The target was hydroxymyristoyl-ACP dehydratase from an unclassified Brevundimonas.

Target sequence: MKPALSVPLDHPALPGHFPGNPLVPGVMILDLLADDWRELSPDRPLRGIRKAKFQRMLAPGEKLSVEWAEIRDDKVSFRAFVGDEILATGQFALA

Starting nanobody, numbered sequentially along its chain: QVQLQESGGGLVQAGGSLRLSCAVSGSFVIPRYMGWYRQAPGKQREFVASILYSGSTDYRDSVKGRFTISRDNAKNTVYLQMNSLKPEDTAVYYCNAGTSSYSSSRRSYNYWGQGTQVTVSS

A model of the two together, with the target as the first chain:
């Protein structure tokens, strides 16, 4: 069983200490999602991000999950969650 | 509404073969994994085999070499080829599929079929 996707509190890409409201930048969320896709479907590498909408913030240490829609027109859409709450939606282009 | 529909169960003599199928319908989401579990009367449901979208497989030790799992990603269908069947393989076989990288206990991302009976007589 694979561990849930998360960003640790001490991740080197998180700038310094952030008091009171620690947040994972959107680009790091997209990197986690891209890593998941590469493991899920290594035959179809990503070319880039097409769309991303973030519906809530992600704290370091919070776990996220992702569902991928069926590939269509060399694109793949995702829905990412924290528990049952939607975190992000979007679409990657495939190579 | 995600639904899993098993088929291919039945009665077979020991040493015989059956092929189970399970199709996922009502979903536009990639099933990350698909698999088979089984439950004999009075026993707990036990893992039989699983297959990831990538094609990677896993098997219960007692079925290795006799059972082969495969999937058709275009049809969202998983198959279990069961060869050299033994009376102890008798059970209701359940199809299982999941769509999320992490399963939440409050939201079902883990789906089950109704089951198909496999009976192996000596």
């Amino acid at each position: 069983m694979k561990p849930a996707l998360s960003v640790p509190l001490d991740h080197p890409a998180l700038p310094g200490h952030f008091p009171g409201n620690p947040l994972v930048p959107g680009v790091m969320i997209l990197d986690l999602l891209a890593d998941d896709w590469r493991e899920l479907s290594p035959d179809r590498p990503l070319r880039g991000i097409r769309k991303a909408k973030f519906q809530r913030m992600l704290a370091p240490g919070e776990k996220l999950s992702v569902e991928w829609a069926e590939i269509r027109d060399d694109k793949v859409s995702f829905r990412a969650f924290v528990g049952d709450e939607i975190l992000a939606t979007g679409q990657f282009a495939l190579a | 509404q995600v639904q899993l529909q098993e088929s291919g169960g039945g009665l077979v003599q020991a040493g015989g073969s059956l092929r189970l199928s399970c199709a996922v319908s009502g979903s536009f989401v990639i099933p990350r994994y698909m698999g088979w579990y089984r439950q004999a009367p009075g026993k707990q449901r036990e893992f039989v085999a699983s297959i990831l979208y990538s094609g990677s497989t896993d098997y219960r030790d007692s079925v290795k070499g006799r059972f082969t799992i495969s999937r058709d990603n275009a049809k969202n269908t998983v198959y279990l080829q069961m060869n050299s069947l033994k009376p102890e393989d008798t059970a209701v076989y359940y199809c299982n599929a999941g769509t999320s990288s992490y399963s939440s206990s409050r939201r079902s991302y883990n789906y089950w079929g109704q089951g198909t009976q496999v009976t192996v007589s000596s």

All structures and binding effects described here, however plausible, were computed rather than measured.

## Variant 1: I30L

The change I30L altered binder Ile30 in CDR1, which nestled against target Trp37, Trp68, Ala69 and Glu70 and shared a backbone hydrogen bond with Trp68. Judged against the starting design, the first incumbent, the variant's predicted hold was looser. No reliable binding pose emerged, and Ile30 stayed. Leucine has the same volume but branches farther from the backbone, so this partly aromatic site probably selected for shape.

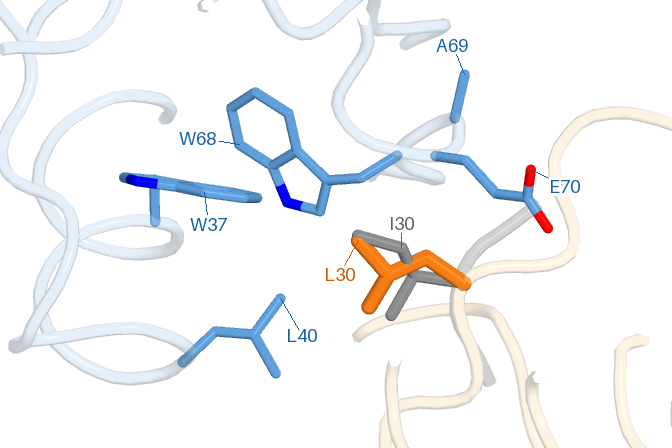
I30L, with the old side chain gray, the new one orange, and target residues including Trp37 and Trp68 blue. Here and below, any dashes link polar atoms that lie close in one sampled model; the text goes by what most predictions agree on, which may be fewer bonds.

## Variant 2: V29I

V29I enlarged binder Val29, a CDR1 residue resting on target Glu67. The change rendered the nanobody a more potent binder in the prediction and was carried forward.

Ile29 still lay against Glu67. In CDR3, binder Arg106 gained contact and a salt bridge with target Asp84, and binder Arg107 formed a salt bridge to target Glu67, which lost its hydrogen bond to binder Thr99. The benefit may therefore have been partly indirect.

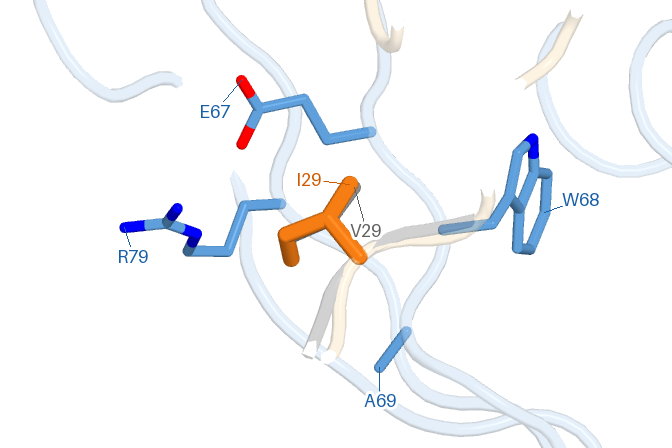
V29I beside target Glu67, Trp68, Ala69 and Arg79.

## Variant 3: S100R

S100R replaced binder Ser100 in CDR3, which only grazed target Ser65 and Val66. Predicted binding was up, and this variant became the incumbent.

Arg100 lay along target Glu67 and Phe81, formed a salt bridge with Glu67, and hydrogen-bonded to Ser65 and the Gly83 backbone. Binder Tyr109 gained a hydrogen bond to target Asp84, while the salt bridges of binder Arg106 and Arg107 disappeared. Arginine probably suited the site because its long stem could cover surface while its charged tip met acidic and polar groups.

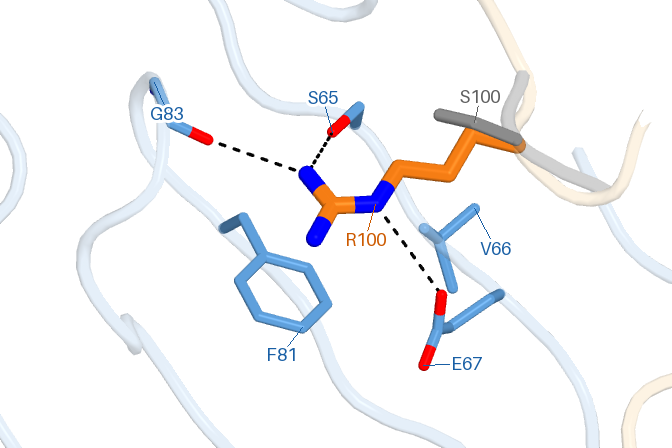
S100R among target Ser65, Glu67, Phe81 and Gly83.

## Variant 4: R100F

R100F put an aromatic ring in place of binder Arg100, with its links to target Ser65, Glu67, Phe81 and Gly83. Predicted affinity went down sharply, so arginine was retained.

Phe100 touched target Ser65, Val66, Glu67 and Phe81, but its ring could supply neither the salt bridge nor the hydrogen bonds. Binder Ser101 and Tyr109 also lost their bonds to target Val66 and Asp84, respectively. Covering the surface was apparently no substitute for polar pairing.

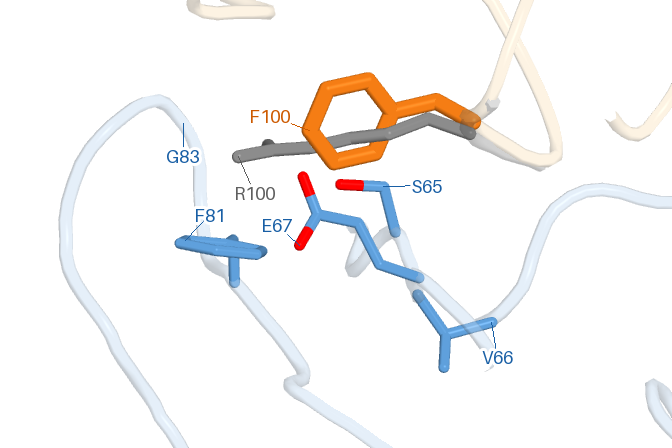
R100F among target Ser65, Val66, Glu67 and Phe81.

## Variant 5: Y53F

Y53F removed the hydroxyl from binder Tyr53 in CDR2, which leaned on target Leu40 and Ser41. The variant underperformed the incumbent in computed binding and was dropped. Phe53 kept the same partners, and binder Arg107 gained contact with target Asp84, so the contacts did not explain the decline.

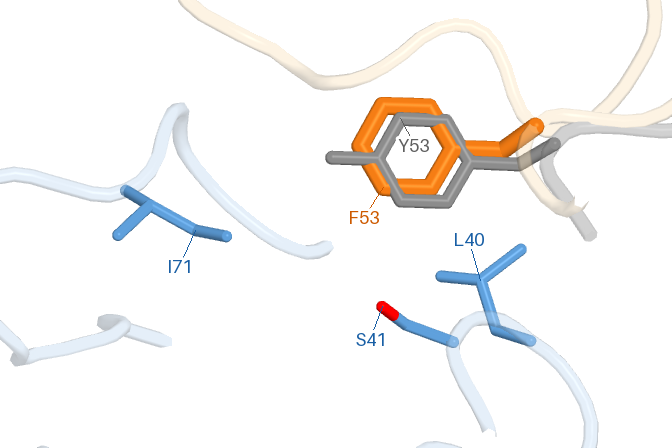
Y53F near target Leu40, Ser41 and Ile71.

## Variant 6: S104L

S104L changed binder Ser104, a CDR3 residue that merely brushed target Gly83. Compared with the incumbent's, the variant's modelled hold was far looser, and serine remained. The nanobody could not be placed with confidence. A bulky, nonpolar side chain may have crowded the edge of the interface or disturbed the loop.

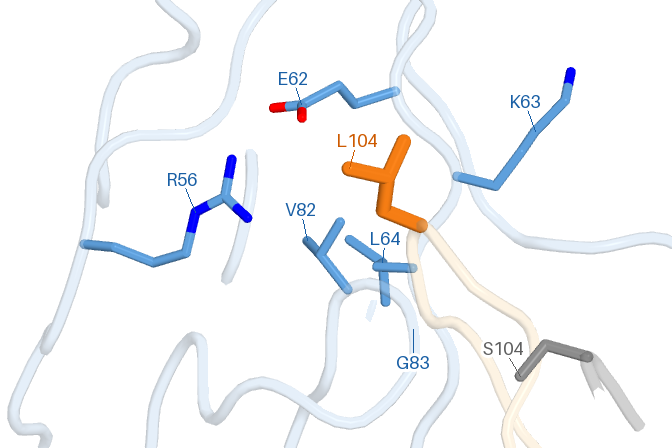
S104L laid onto the earlier design's pose, near target Lys63, Val82 and Gly83.

## Variant 7: I29V, Y33Q and S54G

This variant combined I29V, Y33Q and S54G. In the incumbent, binder Ile29 touched target Glu67, binder Tyr33 in CDR1 touched target Met1, and binder Ser54 in CDR2 met target Pro42 and shared a backbone hydrogen bond with Leu40. Together, the changes were predicted to make the binder less potent, and none was kept.

Val29 still reached Glu67, but Gln33 had no lasting contact, and Gly54 kept only the backbone bond. Lost packing was a plausible cause, although no single change could be blamed.

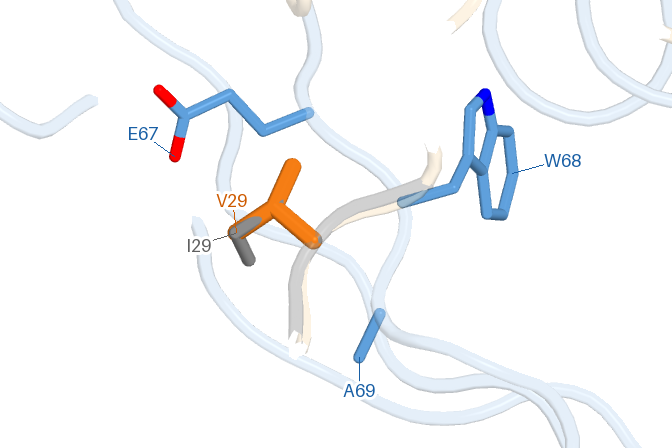
I29V beside target Glu67, Trp68 and Ala69.

## Variant 8: S101V

S101V replaced binder Ser101 in CDR3, whose backbone and hydroxyl both hydrogen-bonded to the backbone of target Val66. Computed binding was down steeply, leaving the incumbent in place.

Val101 lost those bonds and touched target Met1 instead. The pose shifted, separating binder Ser54 from target Pro42 and binder Tyr102 from target Lys63. Serine, small and able to bond to an exposed strand backbone, probably helped hold the loop in register.

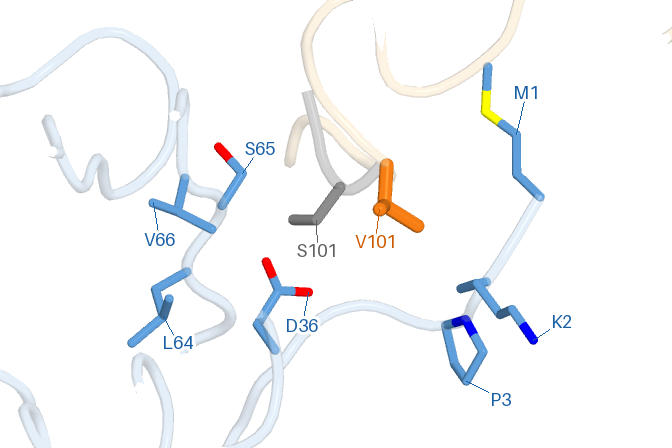
S101V with target Met1, Lys2, Ser65 and Val66.

## Variant 9: F28Y, Y33F and R100Y

F28Y, Y33F and R100Y came together. Binder Phe28 in CDR1 had shared a backbone hydrogen bond with target Glu70, binder Tyr33 had touched target Met1, and binder Arg100 had engaged the patch around target Glu67. Predicted affinity fell a long way, and the set was discarded.

No dependable pose was found. Losing the arginine was a reasonable suspect, given R100F, but the other changes could also have contributed.

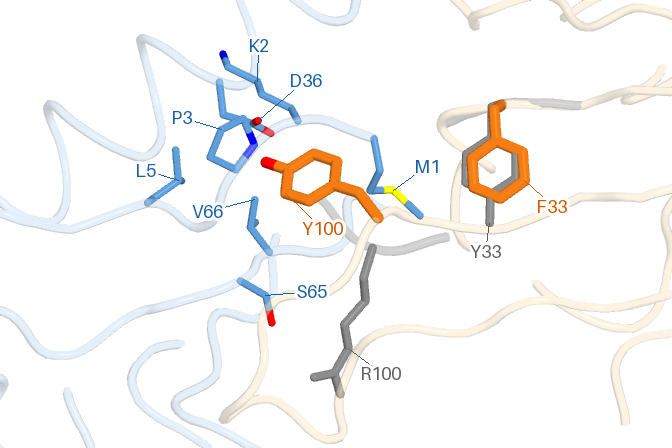
R100Y and Y33F laid onto the earlier design's pose, near target Met1, Ser65 and Val66.

## Variant 10: Y53R

Y53R exchanged binder Tyr53, the neighbour of target Leu40 and Ser41, for a flexible, charged residue. In predicted binding the variant trailed the incumbent, so tyrosine stayed. Arg53 reached Leu40 but no longer Ser41. Taken with Y53F, this suggested that both ring and hydroxyl mattered.

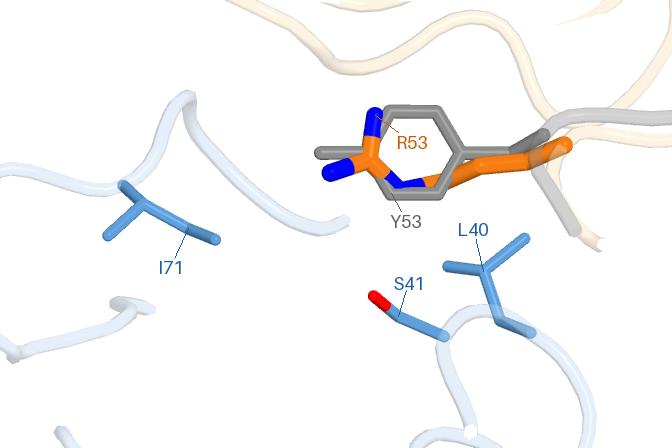
Y53R near target Leu40, Ser41 and Ile71.

## Variant 11: F28I, Y53I and R100W

F28I, Y53I and R100W altered the binder residues that met, respectively, the target's Glu70 backbone, its Leu40 and Ser41, and its Glu67 patch. The variant's expected grip was much looser than the incumbent's, and it was set aside.

Its position on the target was uncertain. The effects could not be separated, although an aromatic residue at position 100 again accompanied a large loss.

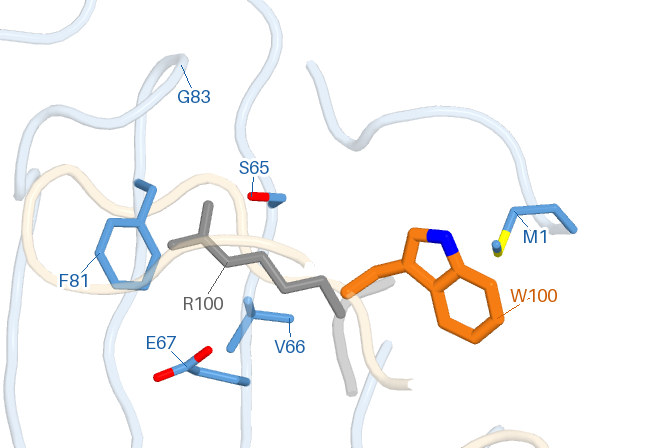
R100W laid onto the earlier design's pose, near target Glu67, Phe81 and Gly83.

## Variant 12: I29L, S104D and Y109G

I29L, S104D and Y109G were introduced together. Binder Ile29 had rested on target Glu67, while in CDR3 binder Ser104 had skimmed target Gly83 and binder Tyr109 had hydrogen-bonded to target Asp84. The set rendered the binder more potent in the prediction, and the variant became the incumbent.

Leu29 still touched Glu67, neither Asp104 nor Gly109 made steady target contact, and binder Arg100 lost its hydrogen bond to target Ser65. These contacts did not account for the gain, which could be credited only to the whole set.

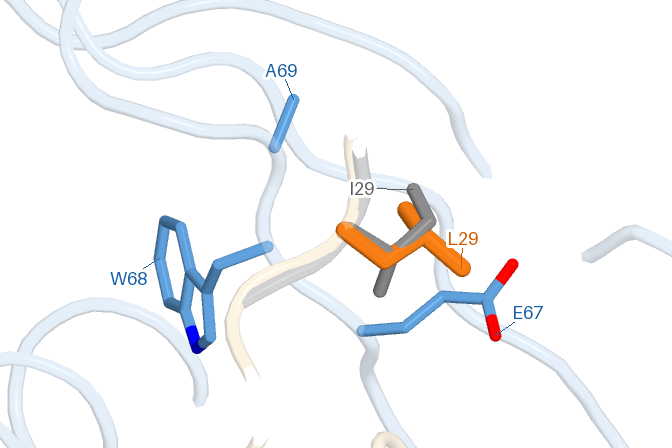
I29L beside target Glu67, Trp68 and Ala69.

## Variant 13: S101L

S101L placed leucine where binder Ser101 had bonded to the backbone of target Val66. Modelled binding was down, and serine was retained.

Leu101 gave up those bonds and touched target Lys2. Binder Arg32 picked up a hydrogen bond to the Val66 backbone, and binder Arg100 settled against target Ser65, but these gains apparently did not compensate. As with valine, a larger, nonpolar side chain seemed ill suited to the strand.

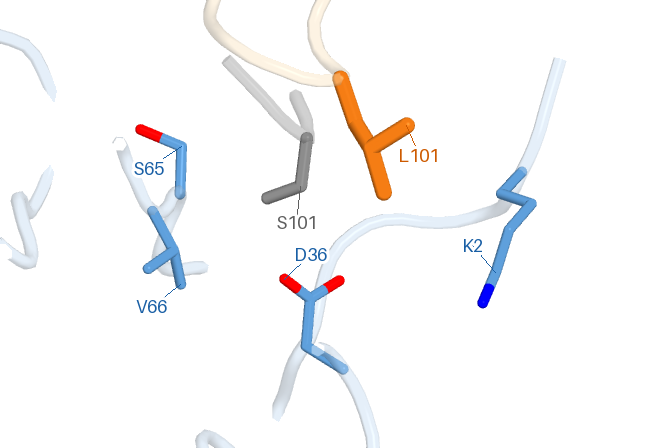
S101L with target Lys2, Asp36, Ser65 and Val66.

## Variant 14: L29V, R32W and S54L

This variant carried L29V, R32W and S54L. Binder Leu29 had touched target Glu67, and binder Arg32 in CDR1 had formed a salt bridge with target Asp36 while lying against Leu40. Binder Ser54 by then only grazed target Glu39, Leu40 and Pro42. Predicted affinity dropped greatly, and the incumbent stood.

No trustworthy pose resulted. Removing the salt bridge and adding bulk beside the target helix were plausible causes, though neither was isolated.

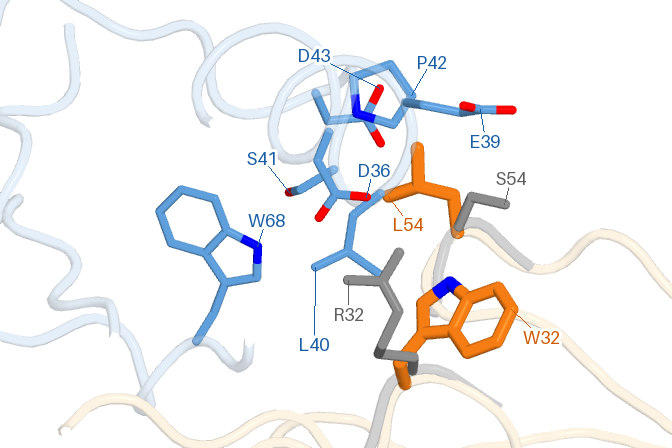
R32W and S54L laid onto the earlier design's pose, near target Asp36, Glu39, Leu40 and Pro42.

## Variant 15: Y53F, S54Y and S101R

Y53F, S54Y and S101R changed binder Tyr53, on target Leu40 and Ser41; binder Ser54, at the fringe of that patch; and binder Ser101, bonded to target Val66. The variant fell far short of the incumbent in computed binding and was not kept.

Phe53 touched only Leu40, and Tyr54 made glancing contacts. Arg101 kept the backbone bond to Val66, met target Lys2 and Leu5, bonded to the Pro3 backbone, and formed salt bridges with Asp36 and Glu39. A richer set of contacts thus did not ensure a better prediction. The missing Tyr53 and Ser101 hydroxyls may have contributed.

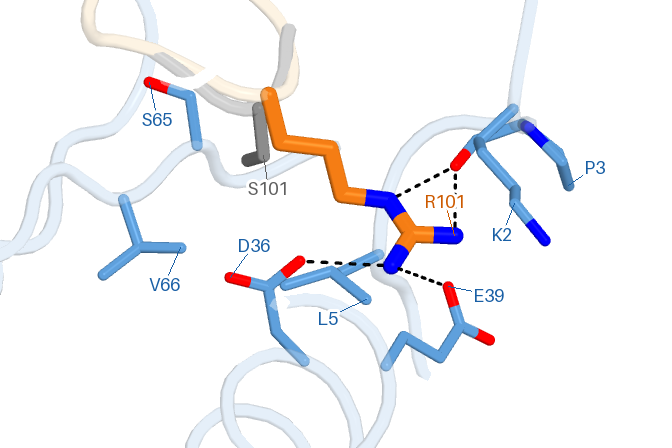
S101R among target Lys2, Asp36, Glu39 and Val66.

## Variant 16: R32N

R32N shortened and neutralized binder Arg32, the partner of target Asp36 and Leu40. Judged against the incumbent, the variant's predicted hold was far looser, so arginine stayed. No convincing pose was obtained. Asparagine probably lacked both the charge to pair with Asp36 and the length to cover Leu40.

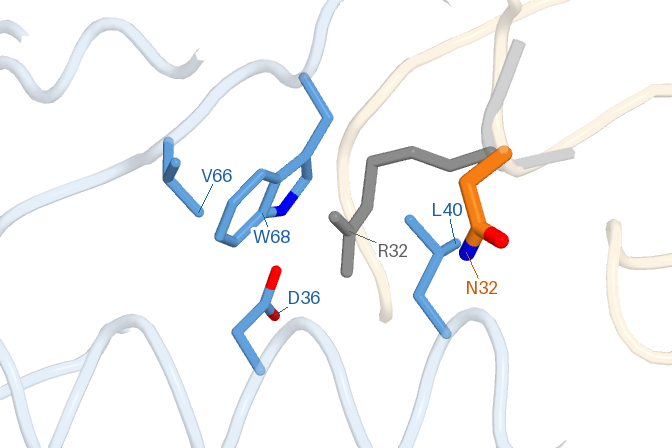
R32N laid onto the earlier design's pose, near target Asp36, Leu40, Val66 and Trp68.

## What the predictions favored

The best design was variant 12, which carried V29L, S100R, S104D and Y109G relative to the start. It had a confidently modelled interface and was predicted to bind far better than the starting nanobody.

Final sequence: QVQLQESGGGLVQAGGSLRLSCAVSGSFLIPRYMGWYRQAPGKQREFVASILYSGSTDYRDSVKGRFTISRDNAKNTVYLQMNSLKPEDTAVYYCNAGTRSYSDSRRSGNYWGQGTQVTVSS

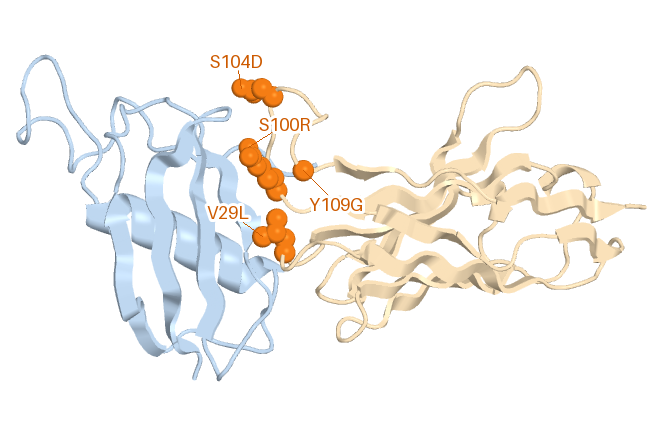
The final complex, with the target pale blue, the binder pale orange, and side chains that differ from the start as orange spheres.

The predictions favored a binder that made backbone hydrogen bonds along the target's Val66 to Glu70 stretch, through binder positions 101, 30 and 28. They preferred a small, hydroxyl-bearing serine at 101 and the branching of isoleucine at 30, against target Trp37 and Trp68. They also favored long, positive side chains opposite acidic ones: binder Arg32 paired with target Asp36, and binder Arg100, in the final design, with target Glu67 and Asp84. Tyrosine was the best residue tried at binder position 53, while position 29 accommodated aliphatic residues larger than valine.

The changes to avoid, by these predictions, were aromatic residues at binder position 100, larger side chains at 101, leucine at 30 or 104, and loss of the arginine at 32.